Designing a minibinder against a DUF4258 protein

A phenylalanine on a loop of the target stood out in this site, with the binder's N-terminus and fourth helix gathered around it. The target was a DUF4258 domain-containing protein from Campylobacterales, and the binder was a minibinder of 94 residues. All structures and binding changes came from a computational model that judged predicted interfaces; none was measured.

Target sequence: MKYKLTGHAIDVMTSRGITIEWIERAVESPSFHTSISDFEEHFFKTIEEVSNWCLKVVVNPTSMKIVTAYFDRNMRKKGCKDEN

Starting binder sequence: MSLEELKKKLNPSQRRFLERFLEIYEENRRIAKERGLSQDEFEEMMYEEIKREMRDEIKKLPPEEKTPEAEDDFYIIFMPAMSLLEIEERRRSQ

In silico complex, binder last:
Amino acid sequence: MKYKLTGHAIDVMTSRGITIEWIERAVESPSFHTSISDFEEHFFKTIEEVSNWCLKVVVNPTSMKIVTAYFDRNMRKKGCKDEN
Amino acid sequence: MSLEELKKKLNPSQRRFLERFLEIYEENRRIAKERGLSQDEFEEMMYEEIKREMRDEIKKLPPEEKTPEAEDDFYIIFMPAMSLLEIEERRRSQ
């Protein structure tokens, strides 16, 4: 994985039970991703181990760092994909 | 995007956090230069201080906004602000 974990990302991975493997899946093979700005990109991935919940990973592509990660309820309702 | 554009998007709690972050950044950058700290050491200092500031702002939120994910909202603000300041810092160092 080309991104480095921030201290916050490590803390929330621990408290939320999110593994580095799931982070890697999301950033390397996302179900869906979108760029918000030069400093913020969102990656989404269904995680089979957790009932196909939608993992959201927030990245700063300028600093090449993982900012945070959590399971996104809104994207789960949308099937972890961009709705038209 | 500029810091002024970022500030326009913020609610009062987020704006107080950003203002406090800017003060902390300037002081910690001064300390890092004085002591010759690496960028990684500087960033660790920033994270530890910012973590306390986020918790303080979360305590002031209405009960319905005190979710486990509330820190992420502040972190999403912190990271763009940090990147903007680091770009300016590189220019000064040249």
């Amino acid at each position: 994985m080309k991104y480095k974990l921030t201290g916050h990302a490590i803390d929330v991975m621990t408290s939320r039970g999110i593994t580095i493997e799931w982070i890697e899946r999301a950033v390397e093979s996302p179900s869906f991703h979108t760029s918000i700005s030069d400093f913020e990109e969102h990656f989404f991935k269904t995680i089979e181990e957790v009932s196909n919940w939608c993992l959201k990973v927030v990245v700063n592509p300028t600093s090449m760092k993982i900012v945070t990660a959590y399971f996104d309820r809104n994207m789960r309702k949308k099937g972890c994909k961009d709705e038209n | 995007m500029s810091l002024e554009e970022l500030k326009k998007k913020l609610n009062p709690s987020q704006r107080r956090f950003l203002e406090r972050f800017l003060e902390i950044y300037e002081e910690n950058r001064r300390i890092a230069k004085e002591r010759g700290l690496s960028q990684d050491e500087f960033e660790e200092m920033m994270y530890e201080e910012i973590k306390r500031e986020m918790r303080d702002e979360i305590k002031k939120l209405p009960p319905e906004e005190k979710t486990p994910e509330a820190e992420d909202d502040f972190y999403i603000i912190f990271m763009p602000a940090m990147s903007l300041l680091e770009i300016e810092e590189r220019r000064r160092s040249q």

At the start, binder helix 3 offered Asp40, Glu43 and Lys51 in salt bridges to the target's Lys4, Lys65 and Asp11, respectively. Helix 4 ran from the target's Arg16 and Tyr70, past His8, to that phenylalanine, Phe39. Each mutant was made from and compared with the best design so far, called the reference.

1. Assuming the binder acquired Lys59→Glu, the complex was predicted to be about as stable as before. Neither side chain at this helix 3 position kept in contact with the target, which probably explained why a charge reversal mattered so little. The starting design remained the reference.

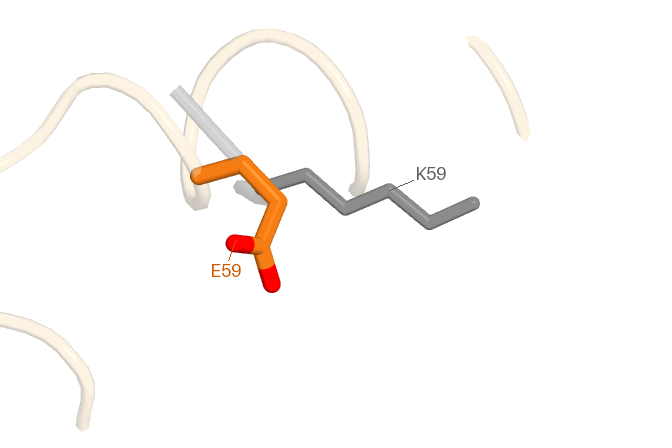
Lys59→Glu, with the old side chain gray and the new one orange; target residues, blue in close-ups, were too distant to draw here. Throughout, dashed lines are the polar contacts of just the one model drawn; some don't hold up in repeat predictions, and the text doesn't count them.

2. Under Leu84→Ala, predicted binding was essentially unaffected. Leucine on helix 4 rested against the target's Phe39, and alanine still reached it, while binder Ile76 gained contact with target Thr68. A large side chain seemed unnecessary here, but the substitution was not kept.

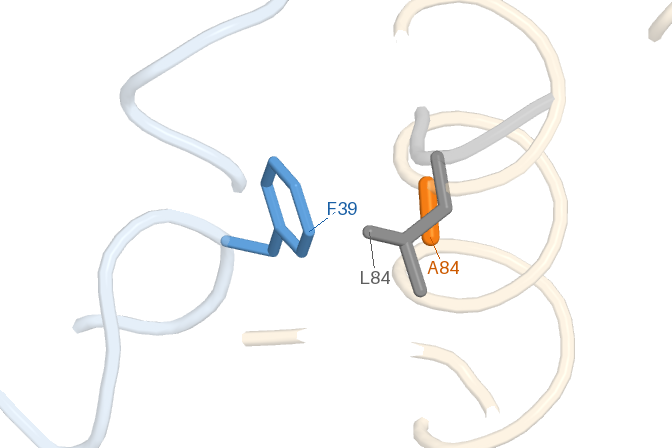
Leu84→Ala beside the target's Phe39.

3. It seemed that Glu43→Met, placed in the reference, was unfavorable to modelled binding. Glutamate on helix 3 had formed a salt bridge with the target's Lys65, which neutral methionine could not supply. That loss was a plausible cause, although the mutant could not be placed reliably on the target. Glu43 stayed.

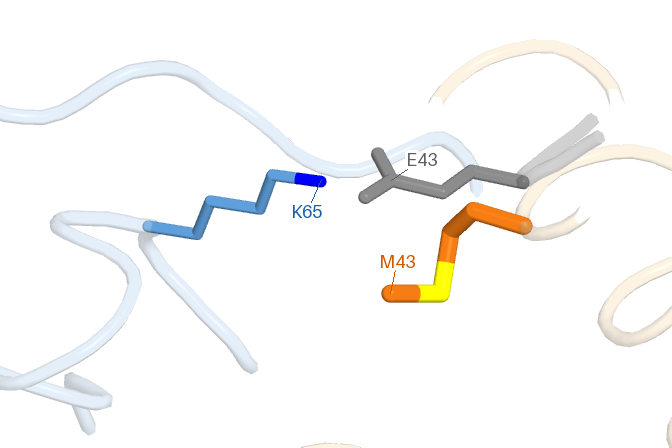
Glu43→Met with the target's Lys65.

4. With Ala81→Ile, the complex was predicted to be more stable. Neither residue at this helix 4 position touched the target steadily. Elsewhere, binder Ile76 gained packing against target Thr68, while the binder lost Pro68's backbone hydrogen bond to target Arg16 and Met79's contact with target Lys65. These shifts did not clearly explain the gain. The mutant became the reference.

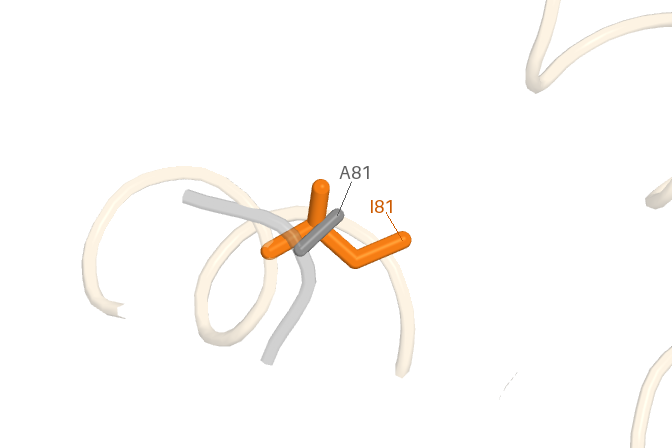
Ala81→Ile, with no target residue near enough to draw.

5. Under Ile87→Leu, computed binding was about the same. Both isomers lay against the target's Phe39 from helix 4, suggesting that this hydrophobic contact was indifferent to where the side chain branched. The reference kept Ile87.

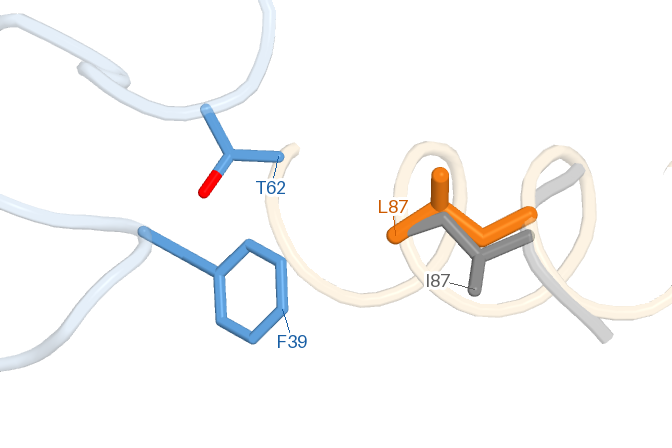
Ile87→Leu with the target's Phe39 and Thr62.

6. Placed in the reference, Glu71→Met + Tyr75→Lys appeared highly unfavorable to predicted binding. Both original helix 4 residues had leaned on the target's His8, and the mutant had no dependable binding geometry. Replacing an aromatic neighbor of histidine with a flexible cation may have been costly, but neither substitution was tested alone. Both were dropped.

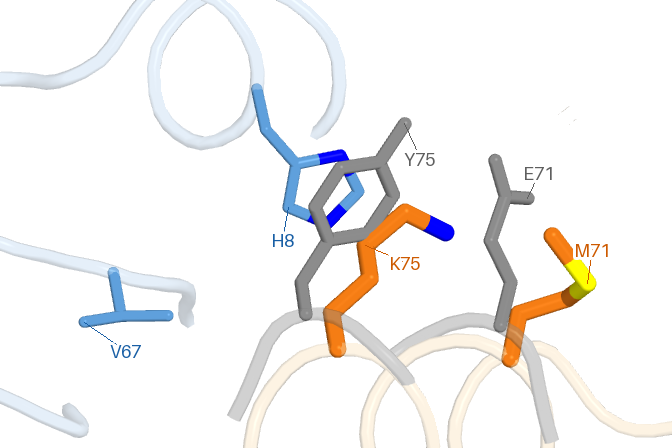
Glu71→Met + Tyr75→Lys with the target's His8 and Val67.

7. Assuming the binder acquired Ser83→Met, the complex was expected to be less stable. Serine on helix 4 had touched the target's Phe39 and hydrogen-bonded to its Asn60. Methionine kept Phe39 and reached target Ser63, but the hydrogen bond disappeared, as did binder Met79's contact with target Val67. Added bulk apparently could not replace a small, well-placed hydroxyl, and Ser83 stayed.

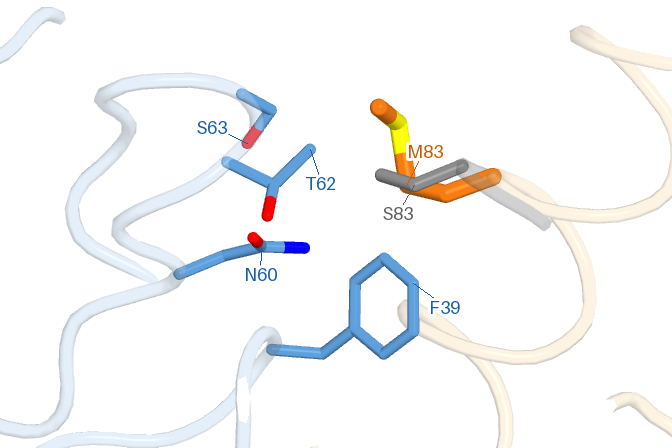
Ser83→Met among the target's Phe39, Asn60, Thr62 and Ser63.

8. Under Glu43→Lys, predicted binding was worse. A positive charge replaced the acidic partner of the target's Lys65, and the mutant's position on the target was uncertain. Repulsion was possible, but since methionine had also fared worse, the missing salt bridge was the simpler inference. The reference was unchanged.

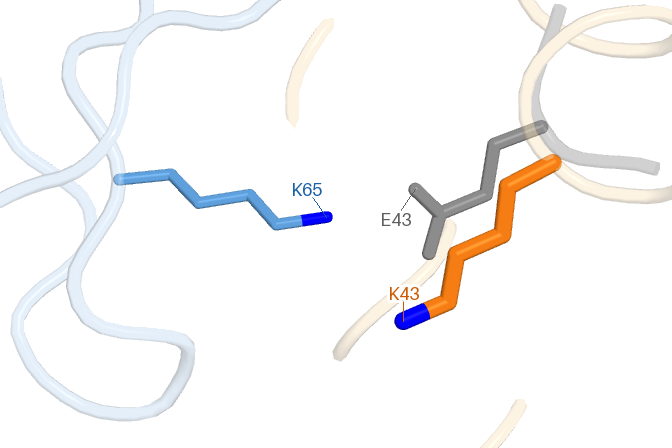
Glu43→Lys, laid onto the earlier design's pose, with the target's Lys65.

9. It seemed that Glu69→Ile was unfavorable to computed binding. Glutamate on helix 4 had only grazed the target's Tyr70, whereas isoleucine settled against it. The contacts therefore did not explain the decline, a reminder that closer packing need not improve a design. Glu69 was retained.

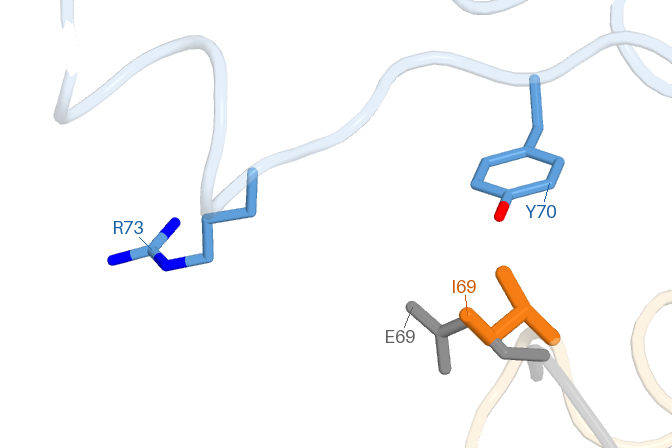
Glu69→Ile with the target's Tyr70 and Arg73.

10. With Tyr47→Phe, the complex was predicted to be far more stable. Tyrosine on helix 3 had lain against the target's Gly7, His8 and Asp11 and hydrogen-bonded to Asp11; phenylalanine made no lasting target contact. However, binder Asp40 gained a salt bridge to target Lys65, and binder Glu44 now touched target Thr6 and hydrogen-bonded to the Gly7 backbone. Removing the hydroxyl may have freed helix 3 to sit more favorably. This mutant became the reference.

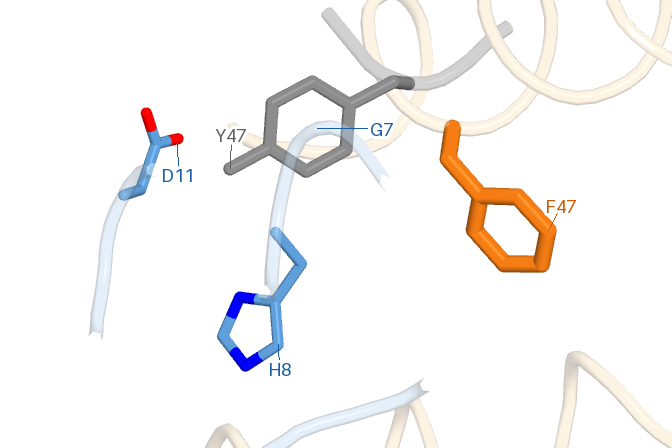
Tyr47→Phe with the target's Gly7, His8 and Asp11.

11. Under Asp40→Leu + Ser83→Leu, modelled binding was worse. On helix 3, Leu40 gave up aspartate's salt bridges to the target's Lys4 and Lys65. On helix 4, Leu83 touched target Phe39 and Thr62 but lacked the hydrogen bond to Asn60. Binder Glu44 lost its contacts and Ile87 left Phe39, while binder Phe47 met target Gly7 and His8. Either lost polar side chain could have been responsible, and the pair was discarded.

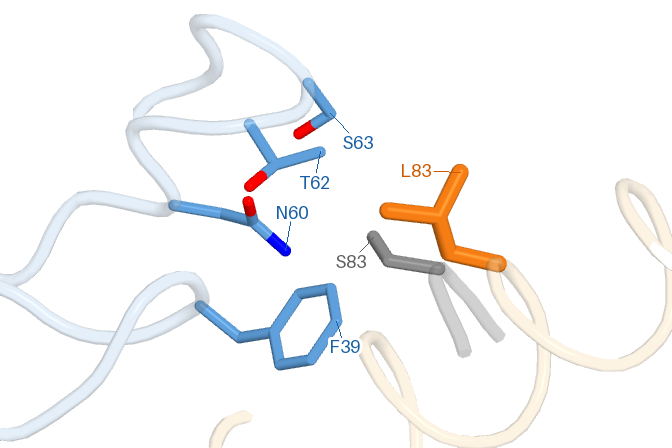
Ser83→Leu among the target's Phe39, Asn60, Thr62 and Ser63.

12. Placed in the reference, Glu43→Gln + Glu44→Ala seemed strongly unfavorable to predicted binding. Gln43 held the target's Lys65 by a hydrogen bond instead of a salt bridge, and Ala44 no longer engaged target Thr6 or Gly7. Binder Glu69 also parted from target Tyr70. Helix 3 had probably lost much of its polar grip, though the cost could not be divided between the substitutions. Neither was kept.

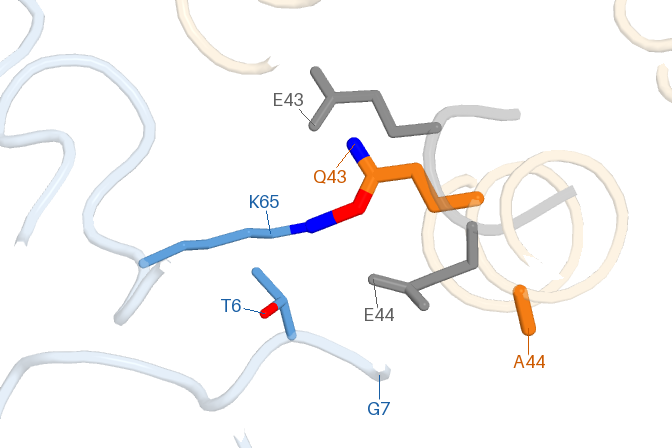
Glu43→Gln + Glu44→Ala with the target's Thr6, Gly7 and Lys65.

13. Assuming the binder acquired Glu44→Asp, the computed complex was less stable. Aspartate kept the charge but lost the packing on target Thr6 and the hydrogen bond to the Gly7 backbone, suggesting that glutamate's extra reach mattered. The binder's Asp40 and Met79 also lost target Lys65 and Thr6, respectively, although its Phe47 gained target Gly7 and His8. Glu44 stayed.

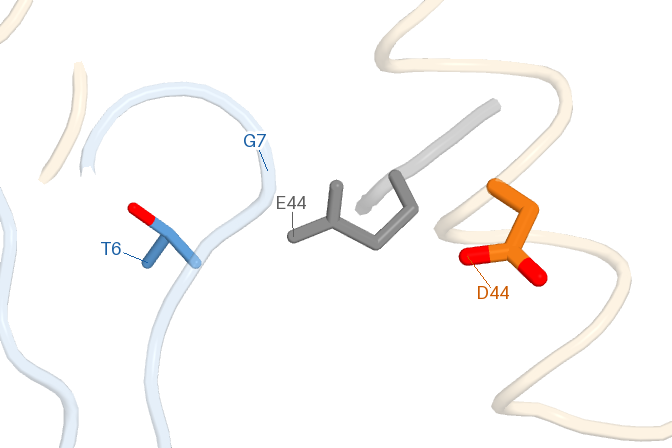
Glu44→Asp with the target's Thr6 and Gly7.

14. Under Glu44→Asn + Glu71→Lys, predicted binding was worse. Asn44 lost glutamate's target contacts, while Lys71 still rested on the target's His8. The binder's Asp40, Phe47 and Met79 changed partners just as they had with Asp44. That resemblance pointed to the shorter side chain at position 44, without ruling out a cost from Lys71. The reference stood.

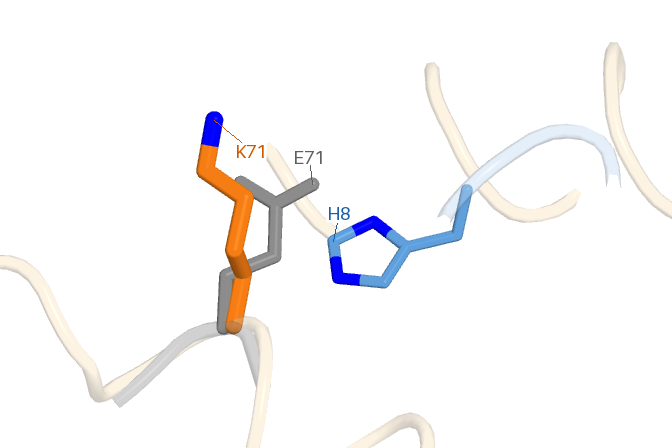
Glu71→Lys beside the target's His8.

15. It seemed that Met79→Tyr + Pro80→Ala, placed in the reference, was highly favorable to predicted binding. On helix 4, Tyr79 kept methionine's packing on the target's Thr6 and Val67, added packing on His8 and a hydrogen bond to its backbone, and bonded through its own backbone to target Asn60. Ala80 touched target Phe39 as proline had. Binder Glu43 gained packing on target Lys65 and binder Phe47 on target Gly7 and His8, while Glu44 lost its target contacts. Tyrosine's ring and hydroxyl may have filled the site better, and alanine may have made the helix more regular, but the effects were not separated. Both entered the reference.

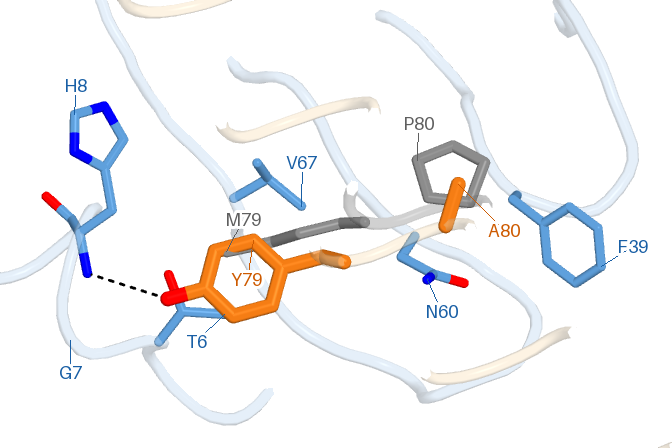
Met79→Tyr + Pro80→Ala with the target's Thr6, Gly7, His8, Phe39, Asn60 and Val67.

16. With Leu84→Ile, the complex was expected to be about as stable as before. Isoleucine met the target's Phe39 as leucine and alanine had, consistent with a tolerant nonpolar position. The reference kept Leu84.

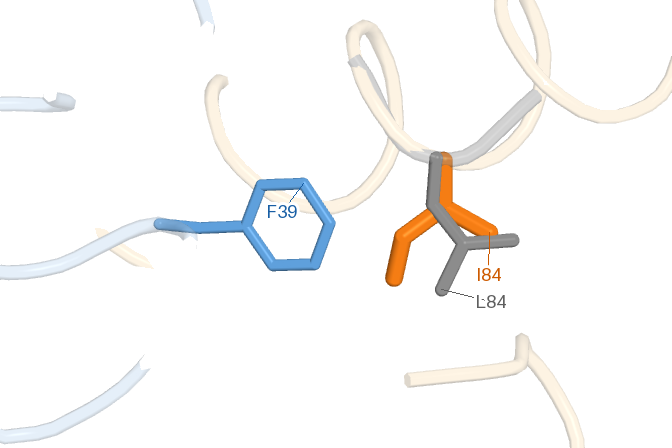
Leu84→Ile beside the target's Phe39.

17. Under Ile77→Val + Leu84→Ile, modelled binding was essentially unaffected. Position 77 on helix 4 had no persistent target contact with either residue, and Ile84 again preserved the contact with target Phe39. Neither conservative substitution was carried forward.

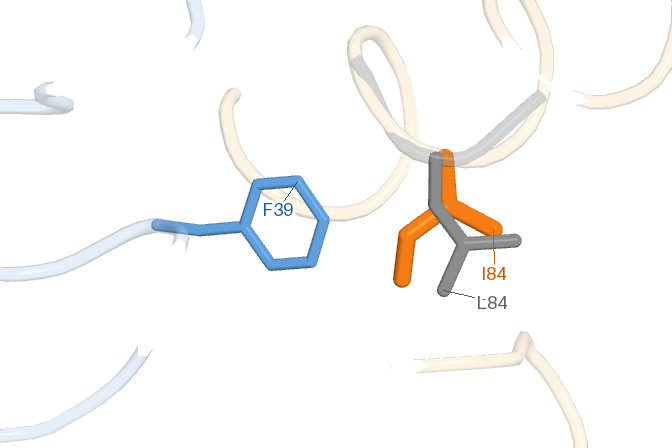
Leu84→Ile in this mutant, with the target's Phe39.

The best design overall was mutant 15, which carried Tyr47→Phe + Met79→Tyr + Pro80→Ala + Ala81→Ile. It was predicted to bind far better than the starting design, and its interface was modelled with confidence.

Final binder sequence: MSLEELKKKLNPSQRRFLERFLEIYEENRRIAKERGLSQDEFEEMMFEEIKREMRDEIKKLPPEEKTPEAEDDFYIIFYAIMSLLEIEERRRSQ

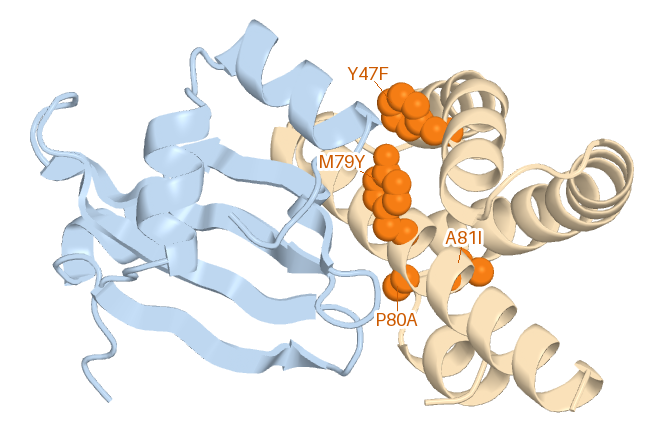
The whole final complex, with the target pale blue, the binder pale orange and the side chains that differ from the start as orange spheres.

The predictions favored a binder whose helix 3 complemented the target's charges: Asp40 and Glu43 facing target Lys4 and Lys65, and Lys51 facing target Asp11. They preferred phenylalanine to tyrosine at binder position 47. At 44 they preferred glutamate to shorter side chains, although its contacts were absent from the final interface.

On helix 4, the favored design set aromatic Tyr75 and Tyr79 against the target's His8, with Ala80 accompanying Tyr79 and isoleucine at the noncontacting position 81. Binder Asp72, never varied, bonded to target His8, Thr68 and Arg16. Around target Phe39, the predictions favored a small hydrogen-bonding serine at binder position 83 and tolerated the nonpolar alternatives tried at 84 and 87. They argued against removing the helix 3 acids, enlarging residue 83, placing isoleucine at 69, or combining methionine at 71 with lysine at 75.